# Reshaping a nanobody against the ribonuclease VapC

The target is ribonuclease VapC from *Brevundimonas*, a chain that may be a single domain of the full protein. VapC proteins are the toxin half of bacterial toxin–antitoxin pairs.

Target sequence: MIVTDASALVAILLEEDEATVFAEVLADHNALLSPVGYWEACVRMRNIYGDEGVRRLDLLLQSSGVRMEPITASTTRLASEAERRFGKRTSARLNLGDCFAYALAHERSAPLLYKGDDFSETDVVSAL

The binder is a nanobody of 112 residues, numbered here straight along the chain rather than by an antibody scheme.

Starting binder: EVQLVESGGGLVQAGGSLRLSCVASGITDSKRVMAWYRQPPGNERDWVATIGRRRTKYADSVKGRFTVSRDNAKNTLYLQMNSLEPEDTATYYCWDYLSDIWGQGTLVTVSS

Predicted starting complex, target first:
């Protein structure tokens, strides 16, 4: 079981250097996605490719079997704590989507698939 | 460049079996993530199955009836379809994850 961040999904769809590895990890694991991560990925893909970008995102999620997990009160409290510890006022500078990706990963005791080092100052385990 | 050619479609009676092939060219990684989709007449494309490096995944509607496999030496993806139902009637496409390249499709018609 892993959680994927929007950054990994966008990296696949933009065919960035990490795309092959990220696609393999998604195909080989049961993956979860926060609804905030989905929304963020949609916005980024629509800005780049319009509605076609969102259709490609939906194809990727469908074929990877990614489940979108509802946000609960518990998830929200974990995301609020993530913002206090790692948010924009800190050196980690996690944004809203990052905090919810962190919260879901923490709630499920699951590694997180993400691009770059955005979560490197957190205690989250990388899915790589 | 990547090209995908599906074959093996045809008319089959309900309860029958059919094996589809998708020959890929222009791919250097024979274990690339690939998928099967289908488009029933008058409907949108629906996901069927995915083959990753280490595991396969199936839509609930086909689990236990369809099997995806590949022959890495031939760069060919297969879809074995058993216990076919009229609802399986569709044009079947293979899809390359990374390039977003589709084949032209092969028609499967399941008659009662």
């Amino acid at each position: 079981m892993i959680v994927t961040d929007a950054s990994a999904l966008v990296a696949i769809l933009l065919e960035e250097d990490e795309a092959t590895v990220f696609a393999e990890v998604l195909a080989d694991h049961n993956a979860l996605l926060s609804p905030v991560g989905y929304w963020e990925a949609c916005v980024r893909m629509r800005n780049i490719y319009g509605d076609e970008g969102v259709r490609r995102l939906d194809l990727l999620l469908q074929s990877s079997g990614v489940r979108m997990e509802p946000i609960t009160a518990s998830t929200t409290r974990l995301a609020s704590e993530a913002e206090r510890r790692f948010g924009k006022r800190t050196s980690a500078r996690l944004n809203l989507g990052d905090c919810f990706a962190y919260a879901l990963a923490h709630e499920r005791s699951a590694p997180l698939l993400y691009k770059g080092d955005d979560f490197s100052e957190t205690d989250v385990v990388s899915a790589l | 460049e990547v090209q995908l050619v599906e074959s093996g479609g045809g008319l089959v009676q309900a309860g029958g079996s059919l094996r589809l092939s998708c020959v890929a060219s222009g791919i250097t990684d024979s274990k690339r993530v690939m998928a099967w989709y289908r488009q029933p007449p008058g409907n949108e494309r629906d996901w069927v199955a995915t083959i990753g490096r280490r595991r396969t995944k199936y839509a609930d509607s086909v689990k236990g009836r369809f099997t995806v496999s590949r022959d890495n030496a031939k760069n060919t993806l297969y879809l074995q379809m058993n216990s076919l139902e009229p609802e399986d009637t569709a044009t079947y496409y293979c899809w390359d994850y990374l390039s977003d390249i589709w084949g032209q499709g092969t028609l499967v018609t399941v008659s009662s």

The site is mostly helical. Small and greasy target residues (A19, A23, A27, L59, L60) lie beside polar ones (Q62, S63, S64). Acidic E24 and D28 sit at one side, with H29 and N30 in a loop beyond them, while basic R56 lies elsewhere on the surface. The structures and effects described here all come from a structural model; they are likely, but nobody has verified them at the bench. Each mutant is compared with the reference, meaning the best design so far.

## K to R at 57, Y to R at 97, L to N at 98

If K to R at position 57, Y to R at position 97 and L to N at position 98 were applied to the binder, binding was predicted to go down sharply, so the reference stayed. In it, binder K57 (CDR2) hydrogen-bonded to the backbone of target L26, A27, H29 and S64. In CDR3, Y97 packed on A23, L60 and S63, and L98 on A19 and T20. The mutant had no reliable modelled placement. Putting polar side chains at 97 and 98 probably suited the greasy patches poorly, though the three mutations cannot be separated.

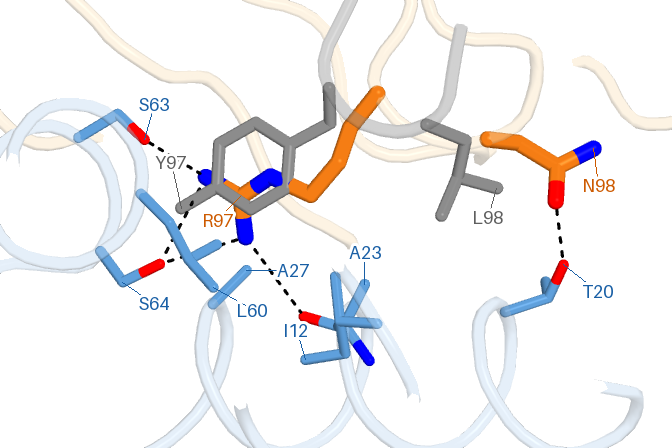
Close-up of Y97R and L98N, with the old side chains in gray, the new ones in orange and target residues including A23, L60 and S63 in blue. Here and below, any dashes link polar atoms that lie close in one sampled model; the text goes by what most predictions agree on, which may be fewer bonds.

## T to V at 50

Binding-wise, the T to V mutant at position 50 was predicted to be badly impaired, and the reference was kept. Binder T50, in CDR2, had hydrogen-bonded to the backbone of target S63. Valine is similar in size but cannot make that bond, which is the likely reason for the loss. The model gave no trustworthy pose from which to read new contacts.

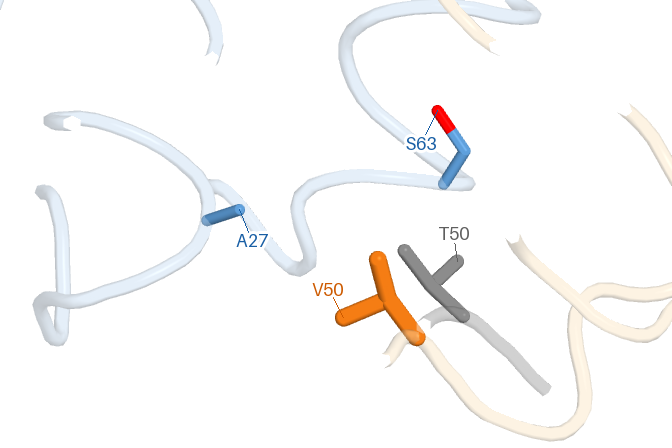
Close-up of T50V beside target residues A27 and S63.

## R to D at 53, K to E at 57, Y to Q at 97

Should R to D at position 53, K to E at position 57 and Y to Q at position 97 be made together, recognition of the target was predicted to deteriorate severely. The reference was unchanged. Its R53 formed a salt bridge with target E24, and K57 held backbone groups around A27. The mutant put acids at both positions, so repulsion from E24 is a fair inference, but Y97 changed too and the modelled pose was unreliable.

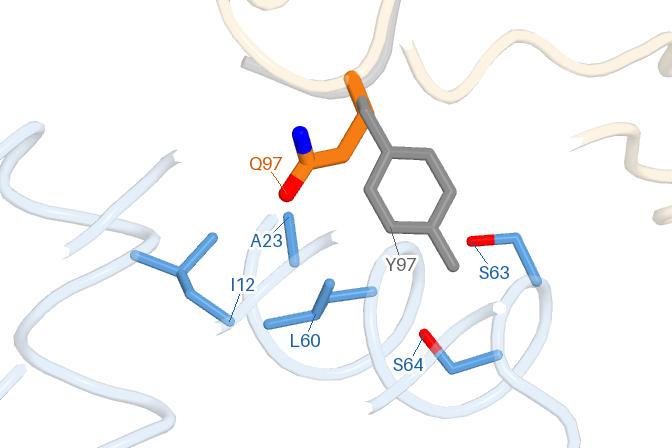
Close-up of Y97Q, laid onto the earlier design's pose, near target residues A23, L60, S63 and S64.

## D to T at 100

If D to T at position 100 was applied to the binder, binding was predicted to stay about flat, and the mutation was not carried forward. Binder D100, in CDR3, had a salt bridge with target R56 but also lay near the like-charged E52. Threonine still packed on R56. Losing the attraction and the repulsion together may explain the near balance.

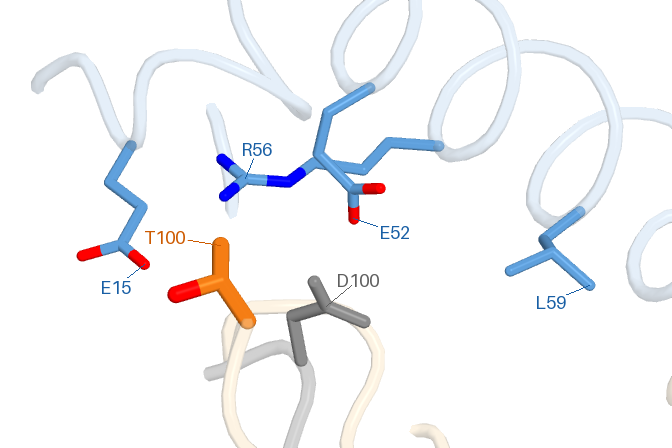
Close-up of D100T, with target residues E15, E52, R56 and L59.

## L to S at 98

Binding-wise, the L to S mutant at position 98 was predicted to be far worse, and the reference stood. Binder L98 had packed on target A19 and T20. Serine is smaller and polar, so it probably gave up greasy contact there. No dependable pose emerged for the mutant.

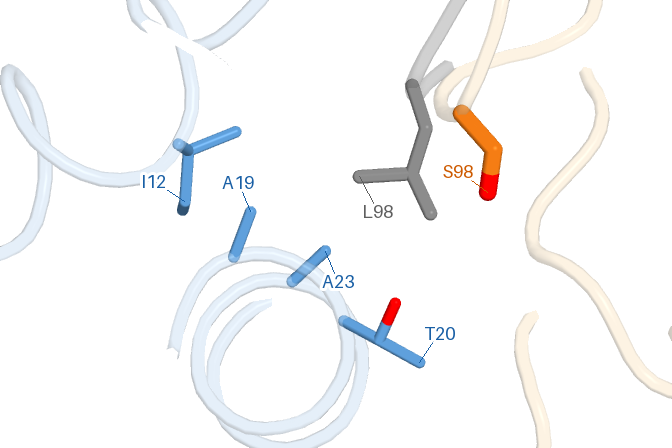
Close-up of L98S, laid onto the earlier design's pose, near target residues I12, A19, T20 and A23.

## K to I at 57

Should K to I at position 57 be made, recognition of the target was predicted to deteriorate severely, leaving the reference in place. Isoleucine has neither the charge nor the hydrogen-bonding group with which lysine reached the backbone of target L26, A27, H29 and S64. Losing those bonds is the probable cause, although the model offered no firm pose to check it against.

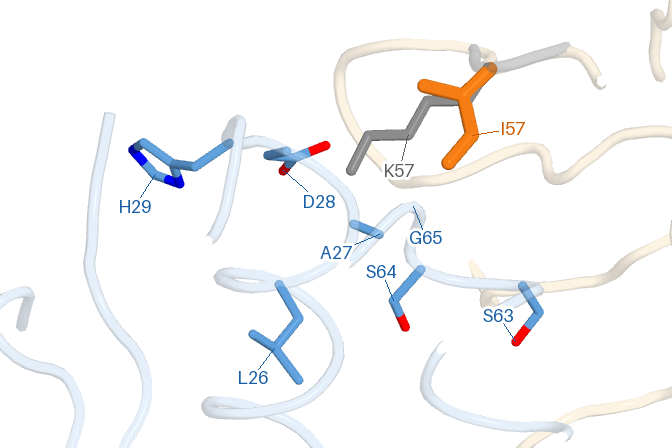
Close-up of K57I, with target residues including L26, A27, H29 and S64.

## T to D at 50, R to A at 53, Y to L at 97

If T to D at position 50, R to A at position 53 and Y to L at position 97 were applied to the binder, binding was predicted to go down steeply. The reference was retained. Alanine at 53 could no longer form the salt bridge to target E24, which probably contributed. How much the changes at 50 and 97 mattered is unknown, and the mutant's placement was too uncertain to help.

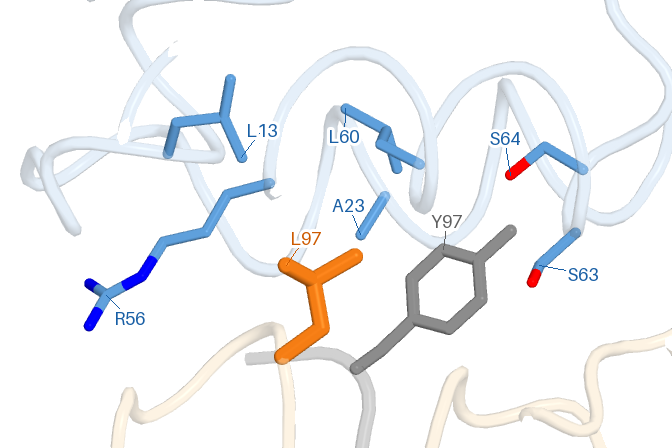
Close-up of Y97L, with target residues including A23, L60, S63 and S64.

## R to S at 53, R to W at 55, S to I at 99

Binding-wise, the mutant with R to S at position 53, R to W at position 55 and S to I at position 99 was predicted to be severely impaired, and it was dropped. Binder R53 had paired with target E24, while R55 packed on D28 and hydrogen-bonded to N30. S99 had only grazed E15. Removing two positive charges beside an acidic patch is a plausible cause, but the pose was unreliable and the effects cannot be divided.

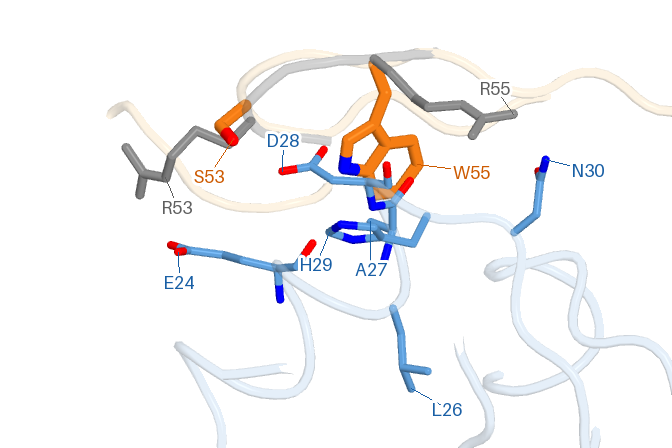
Close-up of R53S and R55W, laid onto the earlier design's pose, near target residues E24, D28 and N30.

## R to K at 53, R to Y at 55, W to I at 95

Should R to K at position 53, R to Y at position 55 and W to I at position 95 be made, recognition of the target was predicted to deteriorate greatly. The reference did not change. Lysine kept the positive charge at 53, so charge there was not enough to rescue the combination. Binder W95 had packed on target L59, and isoleucine is smaller and not aromatic. Without a confident pose, the damage cannot be pinned on any one mutation.

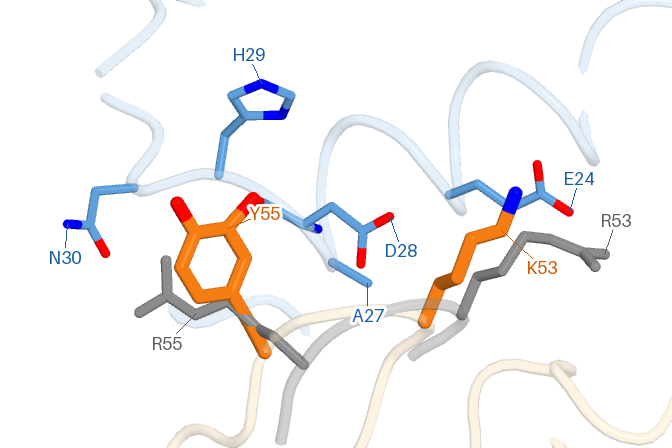
Close-up of R53K and R55Y, with target residues E24, A27, D28, H29 and N30.

## D to E at 29, V to L at 33, R to E at 53

If D to E at position 29, V to L at position 33 and R to E at position 53 were applied to the binder, binding was predicted to go down heavily, and the reference stayed. In CDR1, D29 already lay near target E24, a like charge, and V33 packed on E24 and A27. Glutamate at 53 replaced a salt-bridge partner of E24 with another acid, so repulsion is a likely contributor. The pose was again too doubtful to isolate it.

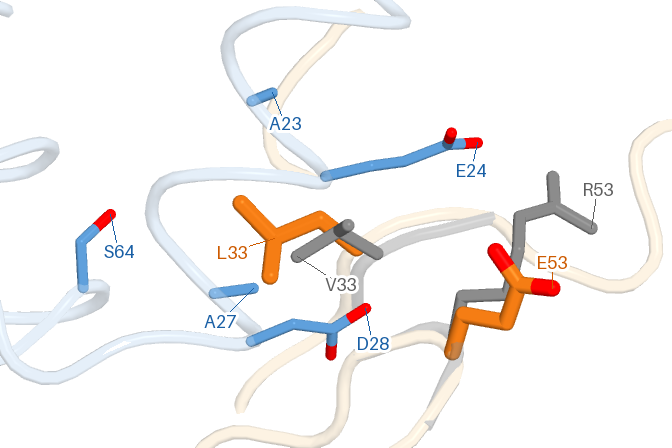
Close-up of V33L and R53E, with target residues A23, E24, A27, D28 and S64.

## D to F at 100

Binding-wise, the D to F mutant at position 100 was predicted to be improved, and it became the new reference. The salt bridge with target R56 was gone, as was the unfavorable closeness to E52. Phenylalanine packed on R56 and also on L13. That added greasy contact, which threonine had not made, probably explains the gain. Binder Y97 lost its packing on A23.

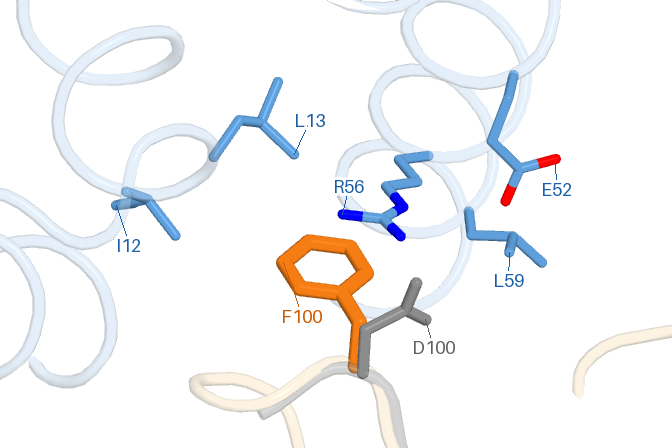
Close-up of D100F, with target residues I12, L13, E52, R56 and L59.

## R to H at 54, K to H at 57, S to K at 99

Should R to H at position 54, K to H at position 57 and S to K at position 99 be made, recognition of the target was predicted to deteriorate, so F100 alone remained the reference. Binder H54 kept its backbone hydrogen bond to target D28 but lost the salt bridge. H57 exchanged several backbone partners for S63 alone. K99 gained a salt bridge with E15, yet Y97 lost hydrogen bonds to S63 and S64. The smaller hydrogen-bonding network is the likeliest explanation, with no single mutation identified.

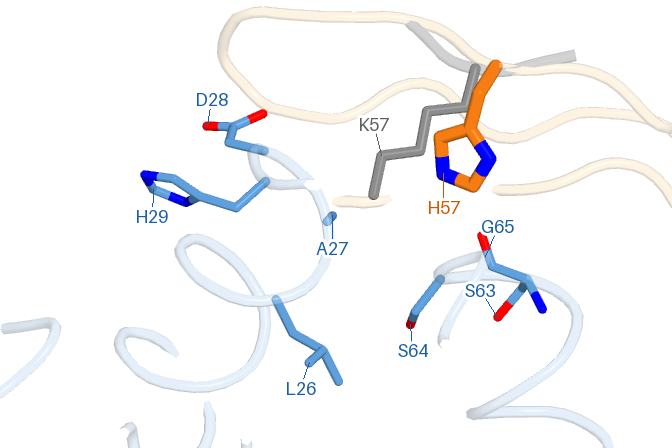
Close-up of K57H, with target residues including L26, A27, H29, S63 and S64.

## R to Y at 54

If R to Y at position 54 was applied to the binder, binding was predicted to stay about flat, and the mutation was not adopted. Tyrosine lost the salt bridge with target D28 but kept the packing and the backbone hydrogen bond. Those shared contacts may be what matters most here.

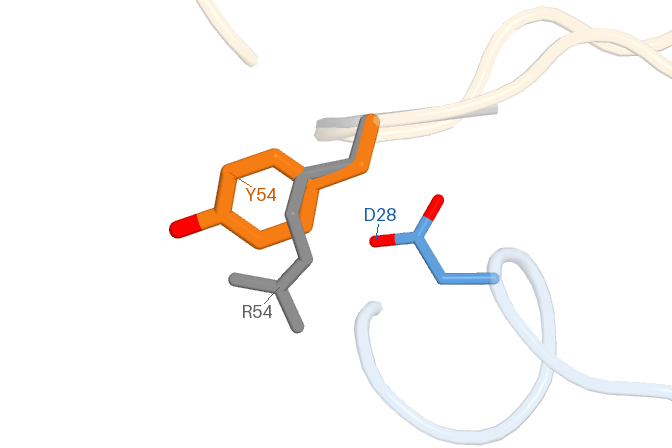
Close-up of R54Y beside target residue D28.

## V to P at 33

Binding-wise, the V to P mutant at position 33 was predicted to be improved, and it became the reference. Binder P33 packed on target A23 as well as E24 and A27. This extra nonpolar contact probably helped, even though R54 lost its salt bridge with D28 and K57 its packing on A27. Y97 now packed on A27.

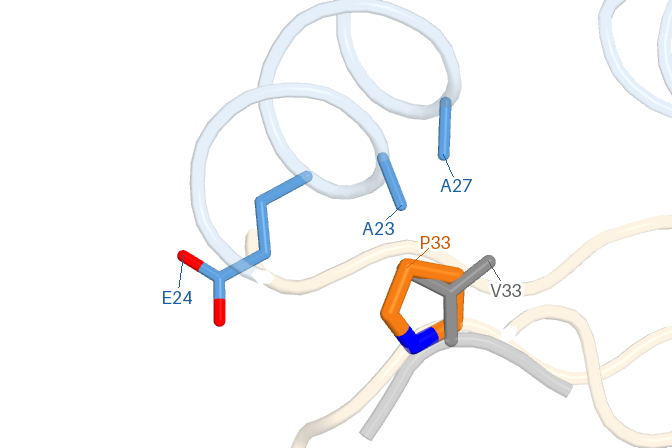
Close-up of V33P, with target residues A23, E24 and A27.

## D to L at 29, K to G at 31, Y to L at 97

Should D to L at position 29, K to G at position 31 and Y to L at position 97 be made, recognition of the target was predicted to improve, and all three were carried forward. L29 made no steady contact, but it removed a negative charge from near target E24, a plausible benefit. G31 came only marginally close to E24. L97 kept packing on L60 but lost tyrosine's hydrogen bonds to S63 and S64. Elsewhere, R54 regained its salt bridge with D28 and L98 reached A23. The credit cannot be divided.

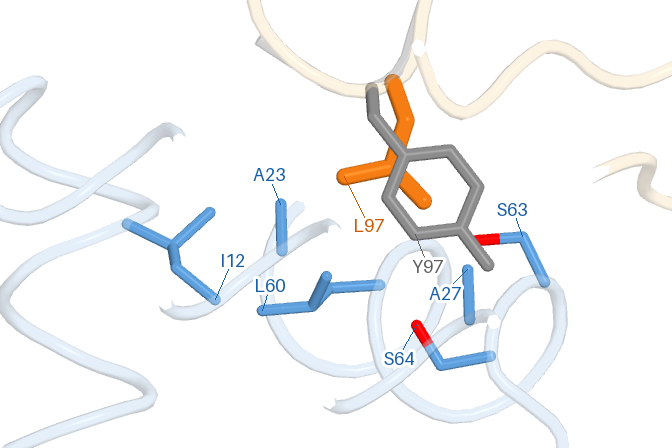
Close-up of Y97L, with target residues including A23, A27, L60, S63 and S64.

## L to P at 98, S to G at 99, F to I at 100

If L to P at position 98, S to G at position 99 and F to I at position 100 were applied to the binder, binding was predicted to go down, and the reference stayed. P98 lost packing on target A19, and I100 kept L13 and R56 but lost L59. G99 merely brushed E15. Reduced greasy contact is the probable reason, though the mutations came together.

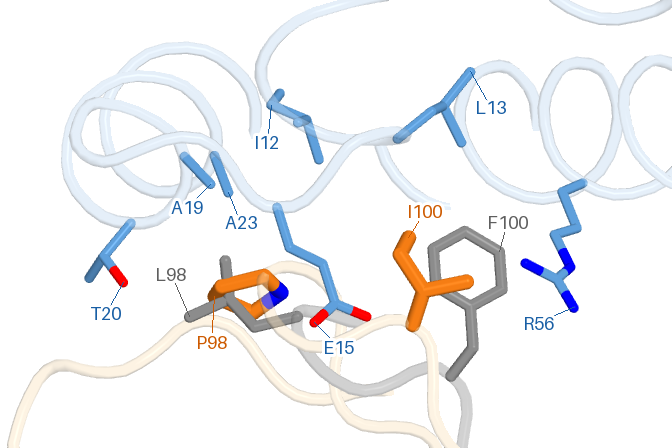
Close-up of L98P and F100I, with target residues including L13, A19, T20, A23 and R56.

## The final design

The best design was therefore the reference carrying L29, G31, P33, L97 and F100, predicted to bind far better than the starting nanobody.

Final binder: EVQLVESGGGLVQAGGSLRLSCVASGITLSGRPMAWYRQPPGNERDWVATIGRRRTKYADSVKGRFTVSRDNAKNTLYLQMNSLEPEDTATYYCWDLLSFIWGQGTLVTVSS

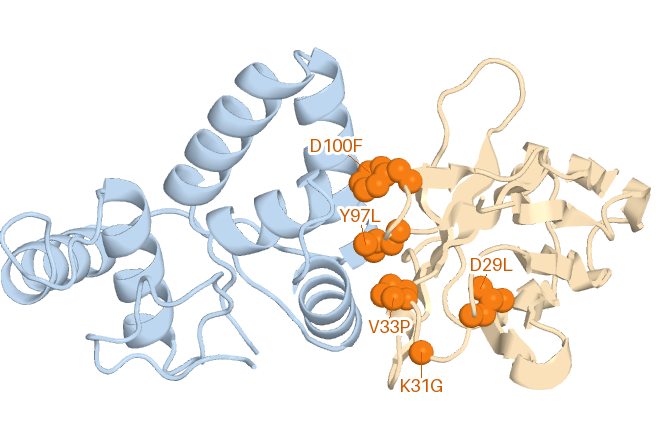
The whole final complex, with the target in pale blue, the binder in pale orange and the side chains that differ from the start as orange spheres.

## What this target wants from a binder

The predictions favor a nanobody that pairs greasy CDR3 side chains with a polar, positively charged CDR2. Position 98 wants leucine against A19, T20 and A23; serine alone was costly. Position 100 rewards a large aromatic that reaches L13 and R56, whereas threonine gained nothing. Proline suits position 33, beside A23 and A27.

In CDR2, threonine at 50 and lysine at 57 look hard to replace, since each hydrogen-bonds to target backbone and single mutations to valine and isoleucine were heavily penalized. Arginine at 53 and 55 suits the E24, D28 and N30 region, but those positions changed only in combinations, so their separate worth is unproven. Position 54 is more forgiving, as tyrosine did about as well as arginine.

Leucine at 97 is workable in the final setting, despite losing tyrosine's hydrogen bonds. Tryptophan at 95 packs on L59 and is best kept, though its replacement was never tested alone. Avoiding acids near E24 is sensible on charge grounds, but here too the evidence comes from combined mutations.